Mutating a minibinder against a NUDIX domain protein

The target was a NUDIX domain-containing protein from Streptosporangiaceae, or possibly one domain of it: MRHPTVAATGIRQRPPGEPSAVTETFAGSAGTLKQMITSRPTGRVILVDPADRALMFRFIPPDPWPRELAWHLPGGGIEPGESAVEAACREVYEETGFIITRQDLGEPVAVNEGGWSLQGSRYYTVHTYFFARVSTAEVSGSGDDGFGHRWWTATELDATTERVFPPGLAVLLKDLLQGARHEWPVTLDW

The starting design was a minibinder of 66 residues: SELQEIYDKFIIASNEEEKKEVLEEFREYLRREGNEKALELLRELKKRGYVKRIFKKVYAKVVLSQ

Backbone model:
Amino acid sequence: MRHPTVAATGIRQRPPGEPSAVTETFAGSAGTLKQMITSRPTGRVILVDPADRALMFRFIPPDPWPRELAWHLPGGGIEPGESAVEAACREVYEETGFIITRQDLGEPVAVNEGGWSLQGSRYYTVHTYFFARVSTAEVSGSGDDGFGHRWWTATELDATTERVFPPGLAVLLKDLLQGARHEWPVTLDW
Amino acid sequence: SELQEIYDKFIIASNEEEKKEVLEEFREYLRREGNEKALELLRELKKRGYVKRIFKKVYAKVVLSQ
């Protein structure tokens, strides 16, 4: 039984196998046309509380998006020697205090990729998304991670006019909560 | 603005050492601006927080207080 897949663009979606978590000039087989683009792979997690709400943090997106407060998932860059799932576990702990294991996260549920820029420098990111449940909505420490956090229902995500990353999150969350069986990971838009 | 540039540097920092460097740059910015409340908050948070949390909390306080 399949739910509709939230598809990204139809162009090559597979991330490069050797991403850099640090700023460096891209030197892949694409040739000199892409030499000044830094690879920034990440691990991100759709964390769901007992009320079936996903945790999101406020942030200011880079170019080309408006430089205004928006929402994204917990997570961040993969460090040298780390896999995407390991980065996701580490970033969740750092940002929320939740201890989530690789076994809790399992296999990725989604990916997307694309370019962005800040201060005249260009970056290319592959986001790998995982899914896990937590037993409480209480974020450790102050619970304040700068511009704030919020637990969102899939219905709220579907209805909001606020900017939420990644695109297609509402549909994906509905599918995950319903136990839909997909050929994971699905590809999301950028 | 210099404040937005500091934020952007933090976003592109790719490891803990780079993040610590940006946090230090932010501290120096706050000293130059004379923002004693933000400097006090930064000192309190350094006792018990991760660099990412410290930066985000202090940065948001500065932005939202304007």
């Amino acid at each position: 039984m399949r739910h509709p897949t939230v598809a990204a663009t139809g162009i090559r979606q597979r991330p490069p196998g050797e991403p850099s978590a640090v700023t460096e000039t891209f030197a892949g087989s694409a040739g000199t046309l892409k030499q000044m683009i830094t690879s920034r792979p990440t691990g991100r997690v759709i964390l769901v509380d007992p009320a079936d709400r996903a945790l999101m943090f406020r942030f200011i997106p880079p170019d080309p998006w408006p430089r205004e407060l928006a929402w994204h998932l917990p997570g961040g860059g993969i460090e040298p020697g780390e896999s995407a799932v390991e980065a996701a576990c580490r970033e969740v702990y750092e940002e929320t205090g939740f201890i989530i294991t690789r076994q809790d996260l399992g296999e990725p549920v989604a990916v997307n990729e694309g370019g962005w820029s800040l201060q005249g420098s260009r970056y290319y990111t592959v986001h790998t998304y995982f899914f896990a449940r937590v037993s409480t909505a209480e974020v450790s420490g102050s619970g304040d991670d700068g511009f704030g956090h919020r637990w969102w229902t899939a219905t709220e995500l579907d209805a909001t006019t606020e900017r939420v990353f990644p695109p297609g999150l509402a549909v994906l969350l509905k599918d995950l909560l319903q136990g839909a069986r997909h050929e994971w990971p699905v590809t999301l838009d950028w | 603005s210099e404040l937005q540039e500091i934020y952007d540097k933090f976003i592109i920092a790719s490891n803990e050492e780079e993040k610590k460097e940006v946090l230090e740059e932010f501290r120096e910015y706050l000293r130059r601006e004379g923002n004693e409340k933000a400097l006090e908050l930064l000192r309190e948070l350094k006792k018990r927080g991760y660099v990412k949390r410290i930066f985000k909390k202090v940065y948001a306080k500065v932005v939202l207080s304007q």

The site had two sides. The binder's first helix lay against the target's Arg40, Ile60, Arg67 and the stretch from Trp116 to Tyr123. Its fourth helix faced the target's Glu91 and Glu95 and a loop running from Ser140 to Phe147. Every structure here was modelled, and every verdict on binding was a prediction drawn from the modelled interface, not a measurement. Each mutant was built on the best design so far, the template, and compared with it.

We begin with leucine in place of Ile11 and threonine in place of Lys57, which together were predicted to boost binding. Leu11 kept isoleucine's contact with the target's Leu118 and also reached Pro62. Thr57 gave up lysine's contacts with the target's Ser142, but kept the hydrogen bond to the backbone of Asp144 and now nestled against that residue. Closer packing at either position may have helped. This mutant became the template.

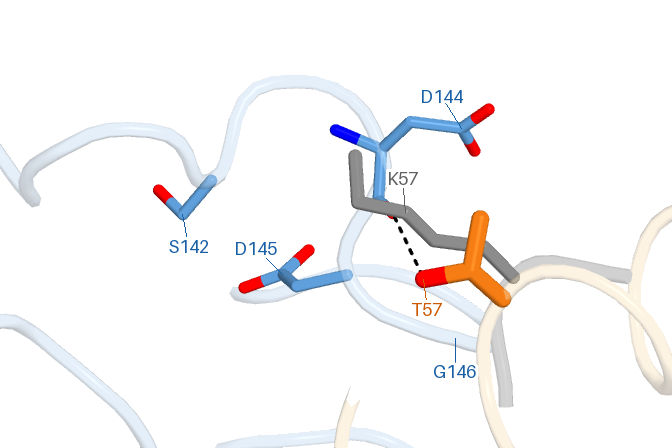
Threonine in place of Lys57 near the target's Ser142 and Asp144, with the old side chain gray, the new one orange and target residues blue. Dashes in these pictures mark polar contacts in a single prediction; a bond that most other predictions lack is treated as absent in the text.

Aspartate in place of Tyr7 was predicted to diminish binding sharply. The tyrosine had rested on the target's Ile60 and hydrogen-bonded to its backbone, whereas aspartate made no lasting contact. A short, charged side chain probably could neither reach that backbone nor cover the nonpolar surface.

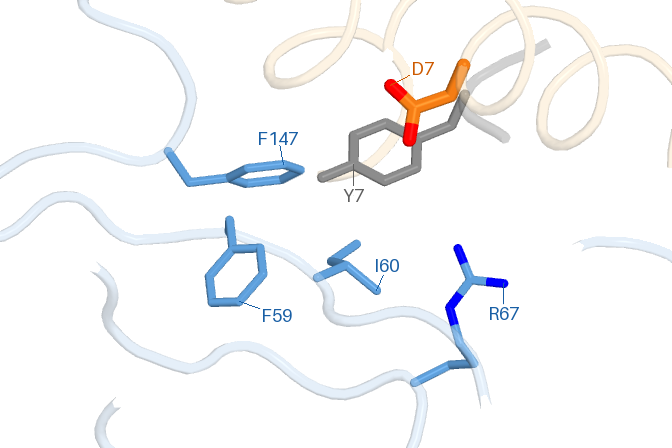
Aspartate in place of Tyr7, with the target's Phe59, Ile60, Arg67 and Phe147.

With isoleucine in place of Tyr7 and leucine in place of Asp8, predicted binding fell steeply, and the model could not place the binder reliably. In the template, Asp8 formed a salt bridge with the target's Arg67 and a hydrogen bond with Gln119. Leucine could supply neither, and isoleucine had no hydroxyl to offer the target's Ile60, so either loss might have been responsible.

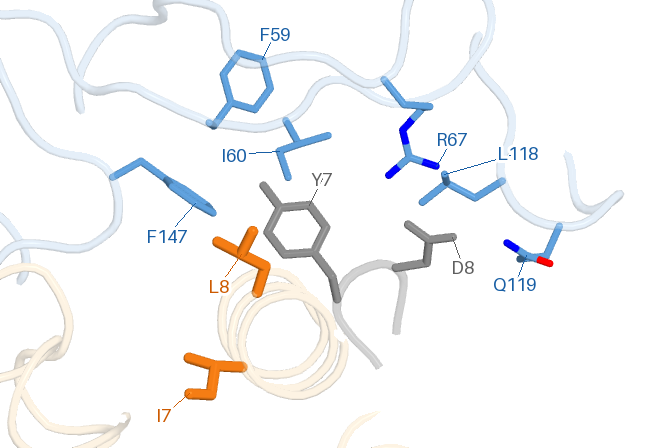
Isoleucine in place of Tyr7 and leucine in place of Asp8, overlaid on the template's pose near the target's Ile60, Arg67 and Gln119.

Glutamate in place of Leu11, with valine in place of Lys61, was also predicted to diminish binding greatly. No trustworthy pose emerged. One mutation put a charge where leucine had touched the target's nonpolar Pro62 and Leu118, and the other removed a salt bridge to the target's Asp144. Both were plausible costs.

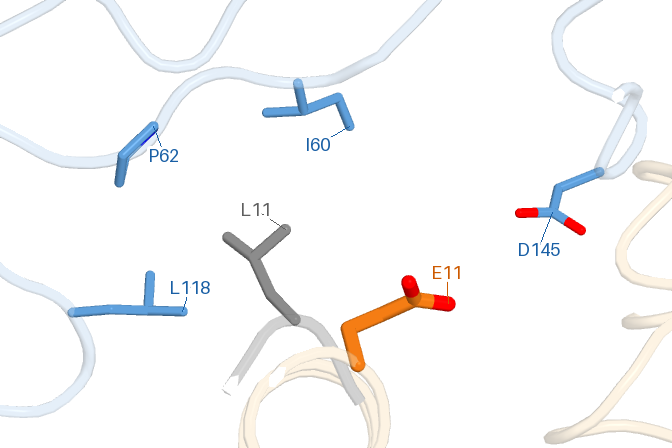
Glutamate in place of Leu11, with the target's Ile60, Pro62, Leu118 and Asp145.

Next came lysine in place of Gln4 and leucine in place of Lys56, a pair predicted to diminish binding severely. Gln4 had only grazed the target's Arg67, while Lys56 had paired with the target's Glu95. The mutant's pose was uncertain, but it may have suffered from losing that salt bridge, from bringing a positive charge near the arginine, or from both.

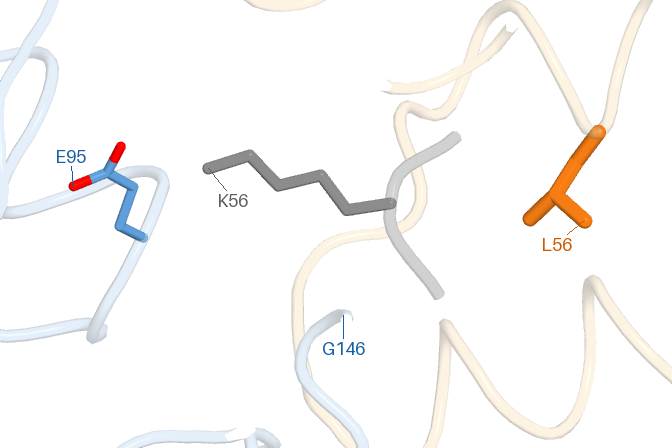
Leucine in place of Lys56, overlaid on the template's pose beside the target's Glu95 and Gly146.

Tryptophan in place of Gln4 left predicted binding essentially unchanged. The large ring lay against the target's Ile60 and Arg67, where glutamine had made only a glancing contact. That extra packing apparently added little, and the template stayed as it was.

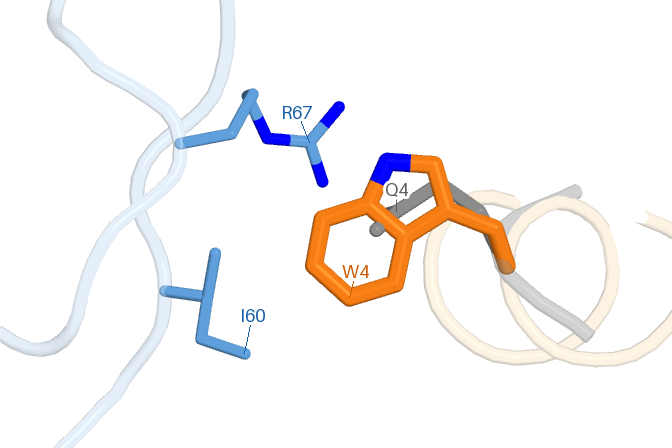
Tryptophan in place of Gln4, with the target's Ile60 and Arg67.

Alanine in place of Ser14, combined with lysine in place of Thr57, was predicted to diminish binding. Ser14 had touched the target's Pro19, while alanine just brushed Arg40 and Glu79. The restored lysine hydrogen-bonded to the target's Ser142 but lacked threonine's contacts with Asp144, and the binder's Lys52 lost a hydrogen bond to the backbone of the target's Gly75. The result was consistent with threonine suiting that loop better, though the alanine confounded the comparison.

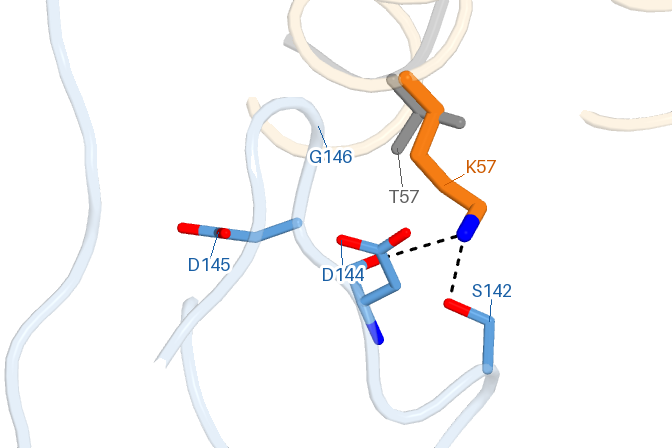
Lysine in place of Thr57, with the target's Ser142, Asp144, Asp145 and Gly146.

Isoleucine in place of Val63 brought a large drop in predicted binding. Valine had sat against the target's Phe147, and isoleucine did not hold that contact. The binder's Arg53 also lost its hydrogen bonds to the backbone of the target's Ser140 and Gly141. One extra carbon may have been enough to disturb how the helix sat along the loop.

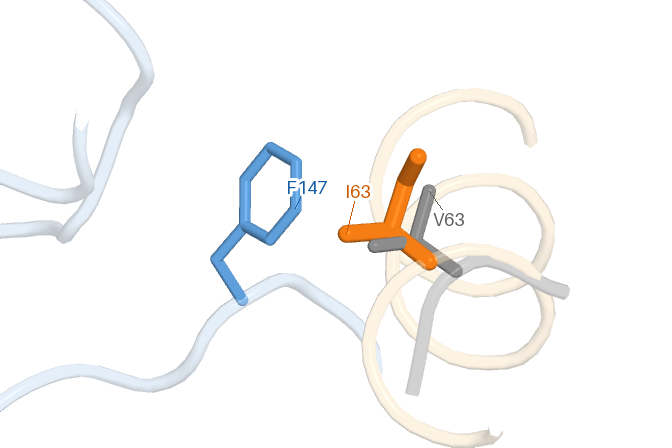
Isoleucine in place of Val63, with the target's Phe147.

A mutant with phenylalanine in place of Tyr7 and serine in place of Val63 was predicted to diminish binding heavily. It had no dependable pose. Phenylalanine kept the ring but lacked the hydroxyl that presumably bonded to the target's Ile60 backbone, and serine offered little nonpolar surface to the target's Phe147. The hydroxyl's own worth therefore remained unsettled.

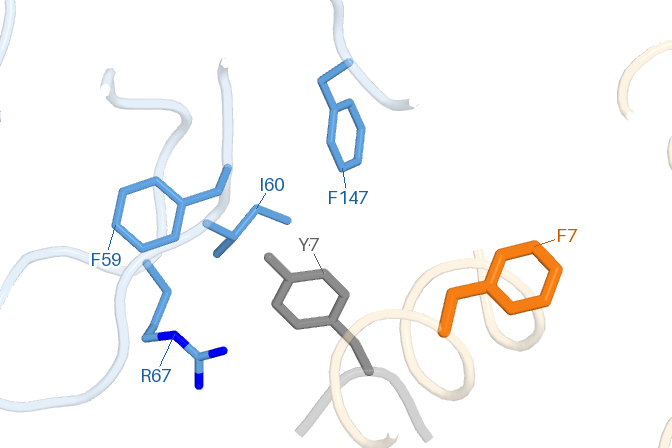
Phenylalanine in place of Tyr7, overlaid on the template's pose near the target's Phe59, Ile60, Arg67 and Phe147.

Leucine in place of Tyr7 and phenylalanine in place of Ile12 were likewise predicted to diminish binding by a wide margin. Ile12 had fitted against the target's Trp116 and Tyr123, with its backbone hydrogen-bonded to Arg40. A rigid ring might have crowded that spot, while leucine could not replace tyrosine's hydrogen bond. The model gave no firm placement from which to judge.

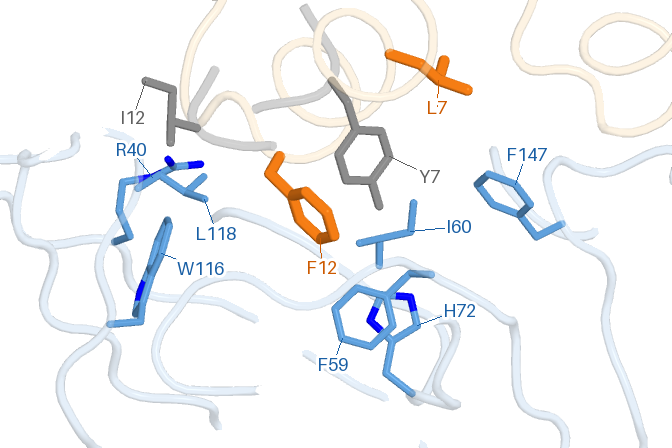
Leucine in place of Tyr7 and phenylalanine in place of Ile12, overlaid on the template's pose near the target's Arg40, Ile60, Trp116 and Leu118.

When phenylalanine in place of Ile12 was paired with phenylalanine in place of Tyr50, predicted binding was much diminished. Again the pose was unreliable. Tyr50 had leaned on the target's Tyr93 and Glu94, and its replacement removed only a hydroxyl. Suspicion thus fell on the ring at position 12, although that mutation was never tested alone.

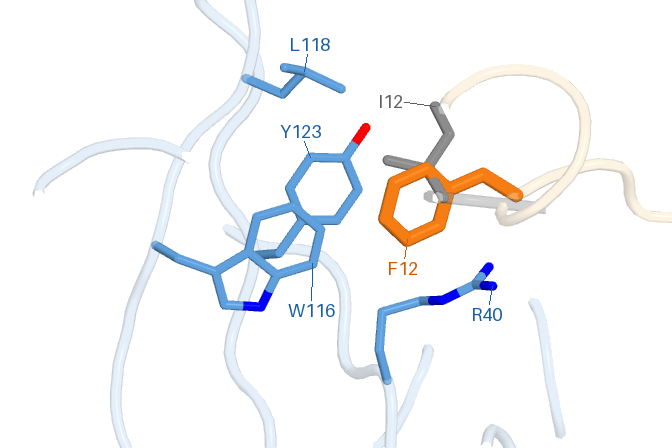
Phenylalanine in place of Ile12, with the target's Arg40, Trp116, Leu118 and Tyr123.

Tryptophan in place of Asp8, along with tyrosine in place of Ser14, was predicted to diminish binding drastically. The binder found no convincing position. Tryptophan removed the charge that paired with the target's Arg67, and both rings probably needed more room than the small side chains they replaced.

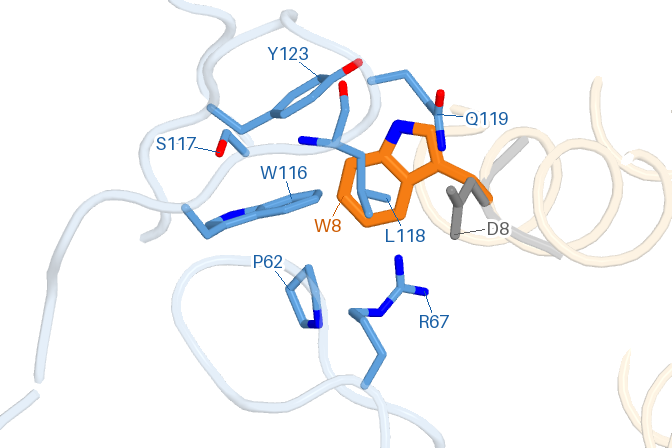
Tryptophan in place of Asp8, overlaid on the template's pose near the target's Arg67, Leu118 and Gln119.

For aspartate in place of Ala60 and alanine in place of Leu64, the prediction was a major loss of binding, with the pose left in doubt. Ala60 had sat close against the target's Gly146 and Phe147, and Leu64 had lightly touched the same ring. Aspartate likely added unwelcome bulk and charge beside an already acidic loop, while alanine trimmed the nonpolar cover.

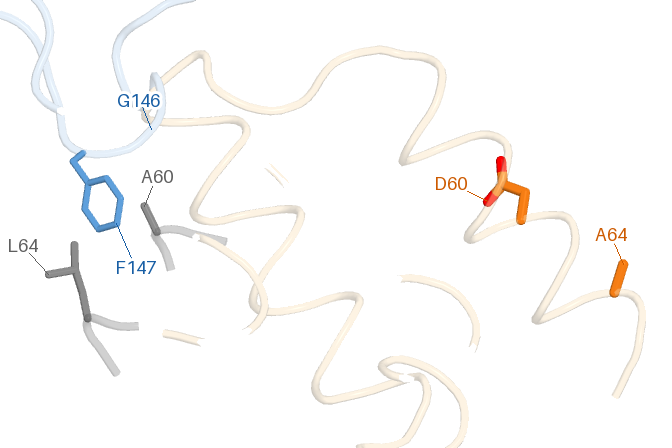
Aspartate in place of Ala60 and alanine in place of Leu64, overlaid on the template's pose beside the target's Gly146 and Phe147.

Histidine in place of Asn15 was predicted to boost binding. Asparagine had skimmed the target's Glu79, and histidine skimmed both Glu79 and Pro80, while the binder's Lys52 lost its packing against the target's Glu95. Such faint changes did not really explain the gain. The mutation was kept in the new template.

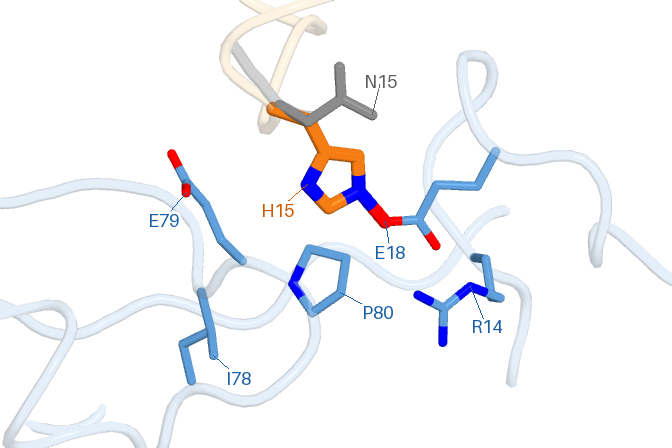
Histidine in place of Asn15, with the target's Ile78, Glu79 and Pro80.

Phenylalanine in place of Glu18, with serine in place of Ala60, was predicted to diminish binding substantially. Position 18 had no stable contact with the target before or after. Ser60 kept alanine's packing and even added a hydrogen bond to the backbone of the target's Gly146, so the contacts did not account for the drop.

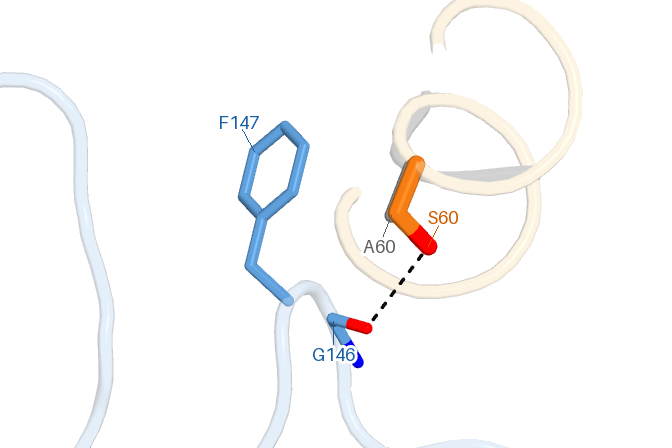
Serine in place of Ala60, with the target's Gly146 and Phe147.

Alanine in place of Ser14, this time with lysine in place of Leu41, was predicted to boost binding. Ala14 settled against the target's Arg40, which serine had hardly touched in this template. Leu41 had made no regular contact, but lysine formed a salt bridge with the target's Asp144. The binder's His15 and the backbone of its Glu16 also gained hydrogen bonds to the target's Glu79. The added charge pairing was a plausible cause, but neither mutation was isolated. Both were carried forward.

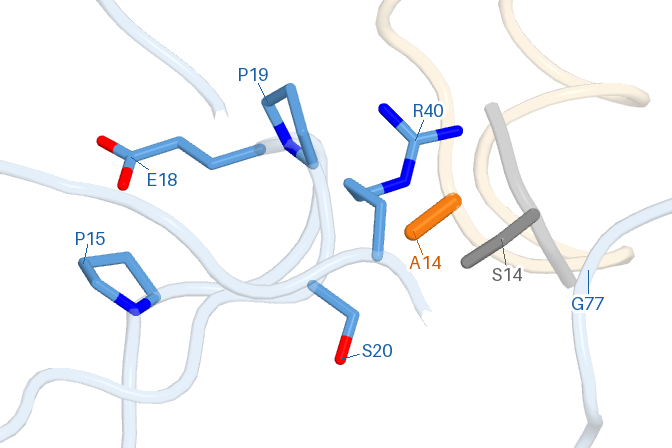
Alanine in place of Ser14, with the target's Pro19, Arg40 and Gly77.

That mutant was the best overall. It differed from the start by Leu11, Ala14, His15, Lys41 and Thr57, had a confidently modelled interface, and was predicted to bind far better.

Its sequence was: SELQEIYDKFLIAAHEEEKKEVLEEFREYLRREGNEKALEKLRELKKRGYVKRIFKTVYAKVVLSQ

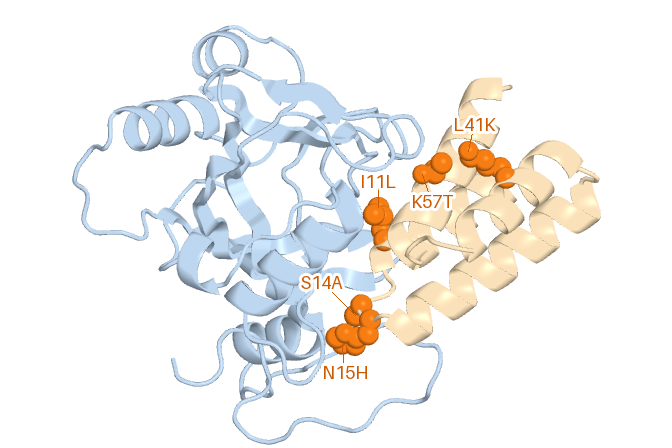
The final complex, with the target pale blue, the binder pale orange and the side chains that differ from the start as orange spheres.

So what did this target want? On the binder's first helix, the predictions favored tyrosine at 7 to pack and hydrogen-bond at the target's Ile60, aspartate at 8 for Arg67, and aliphatic side chains at 11 and 12 for the surface around Leu118. In the following loop they favored histidine at 15, beside the target's Glu79, and accepted alanine at 14.

Across the site, the favored design answered the target's Glu91, Glu95 and Asp144 with the binder's Lys52 and Lys41. It held the backbone of the target's acidic loop with Arg53 and Thr57, and surrounded the target's Phe147 with Tyr59, Ala60, Val63 and Leu64.

The clearest things to avoid, each tested alone, were aspartate at binder position 7 and isoleucine at 63. Less certainly, since the mutations came in pairs, the predictions disfavored other replacements for Tyr7, a charge at 11, a ring at 12, polar side chains at 60 or 63, and losing the charges at 8, 56 or 61.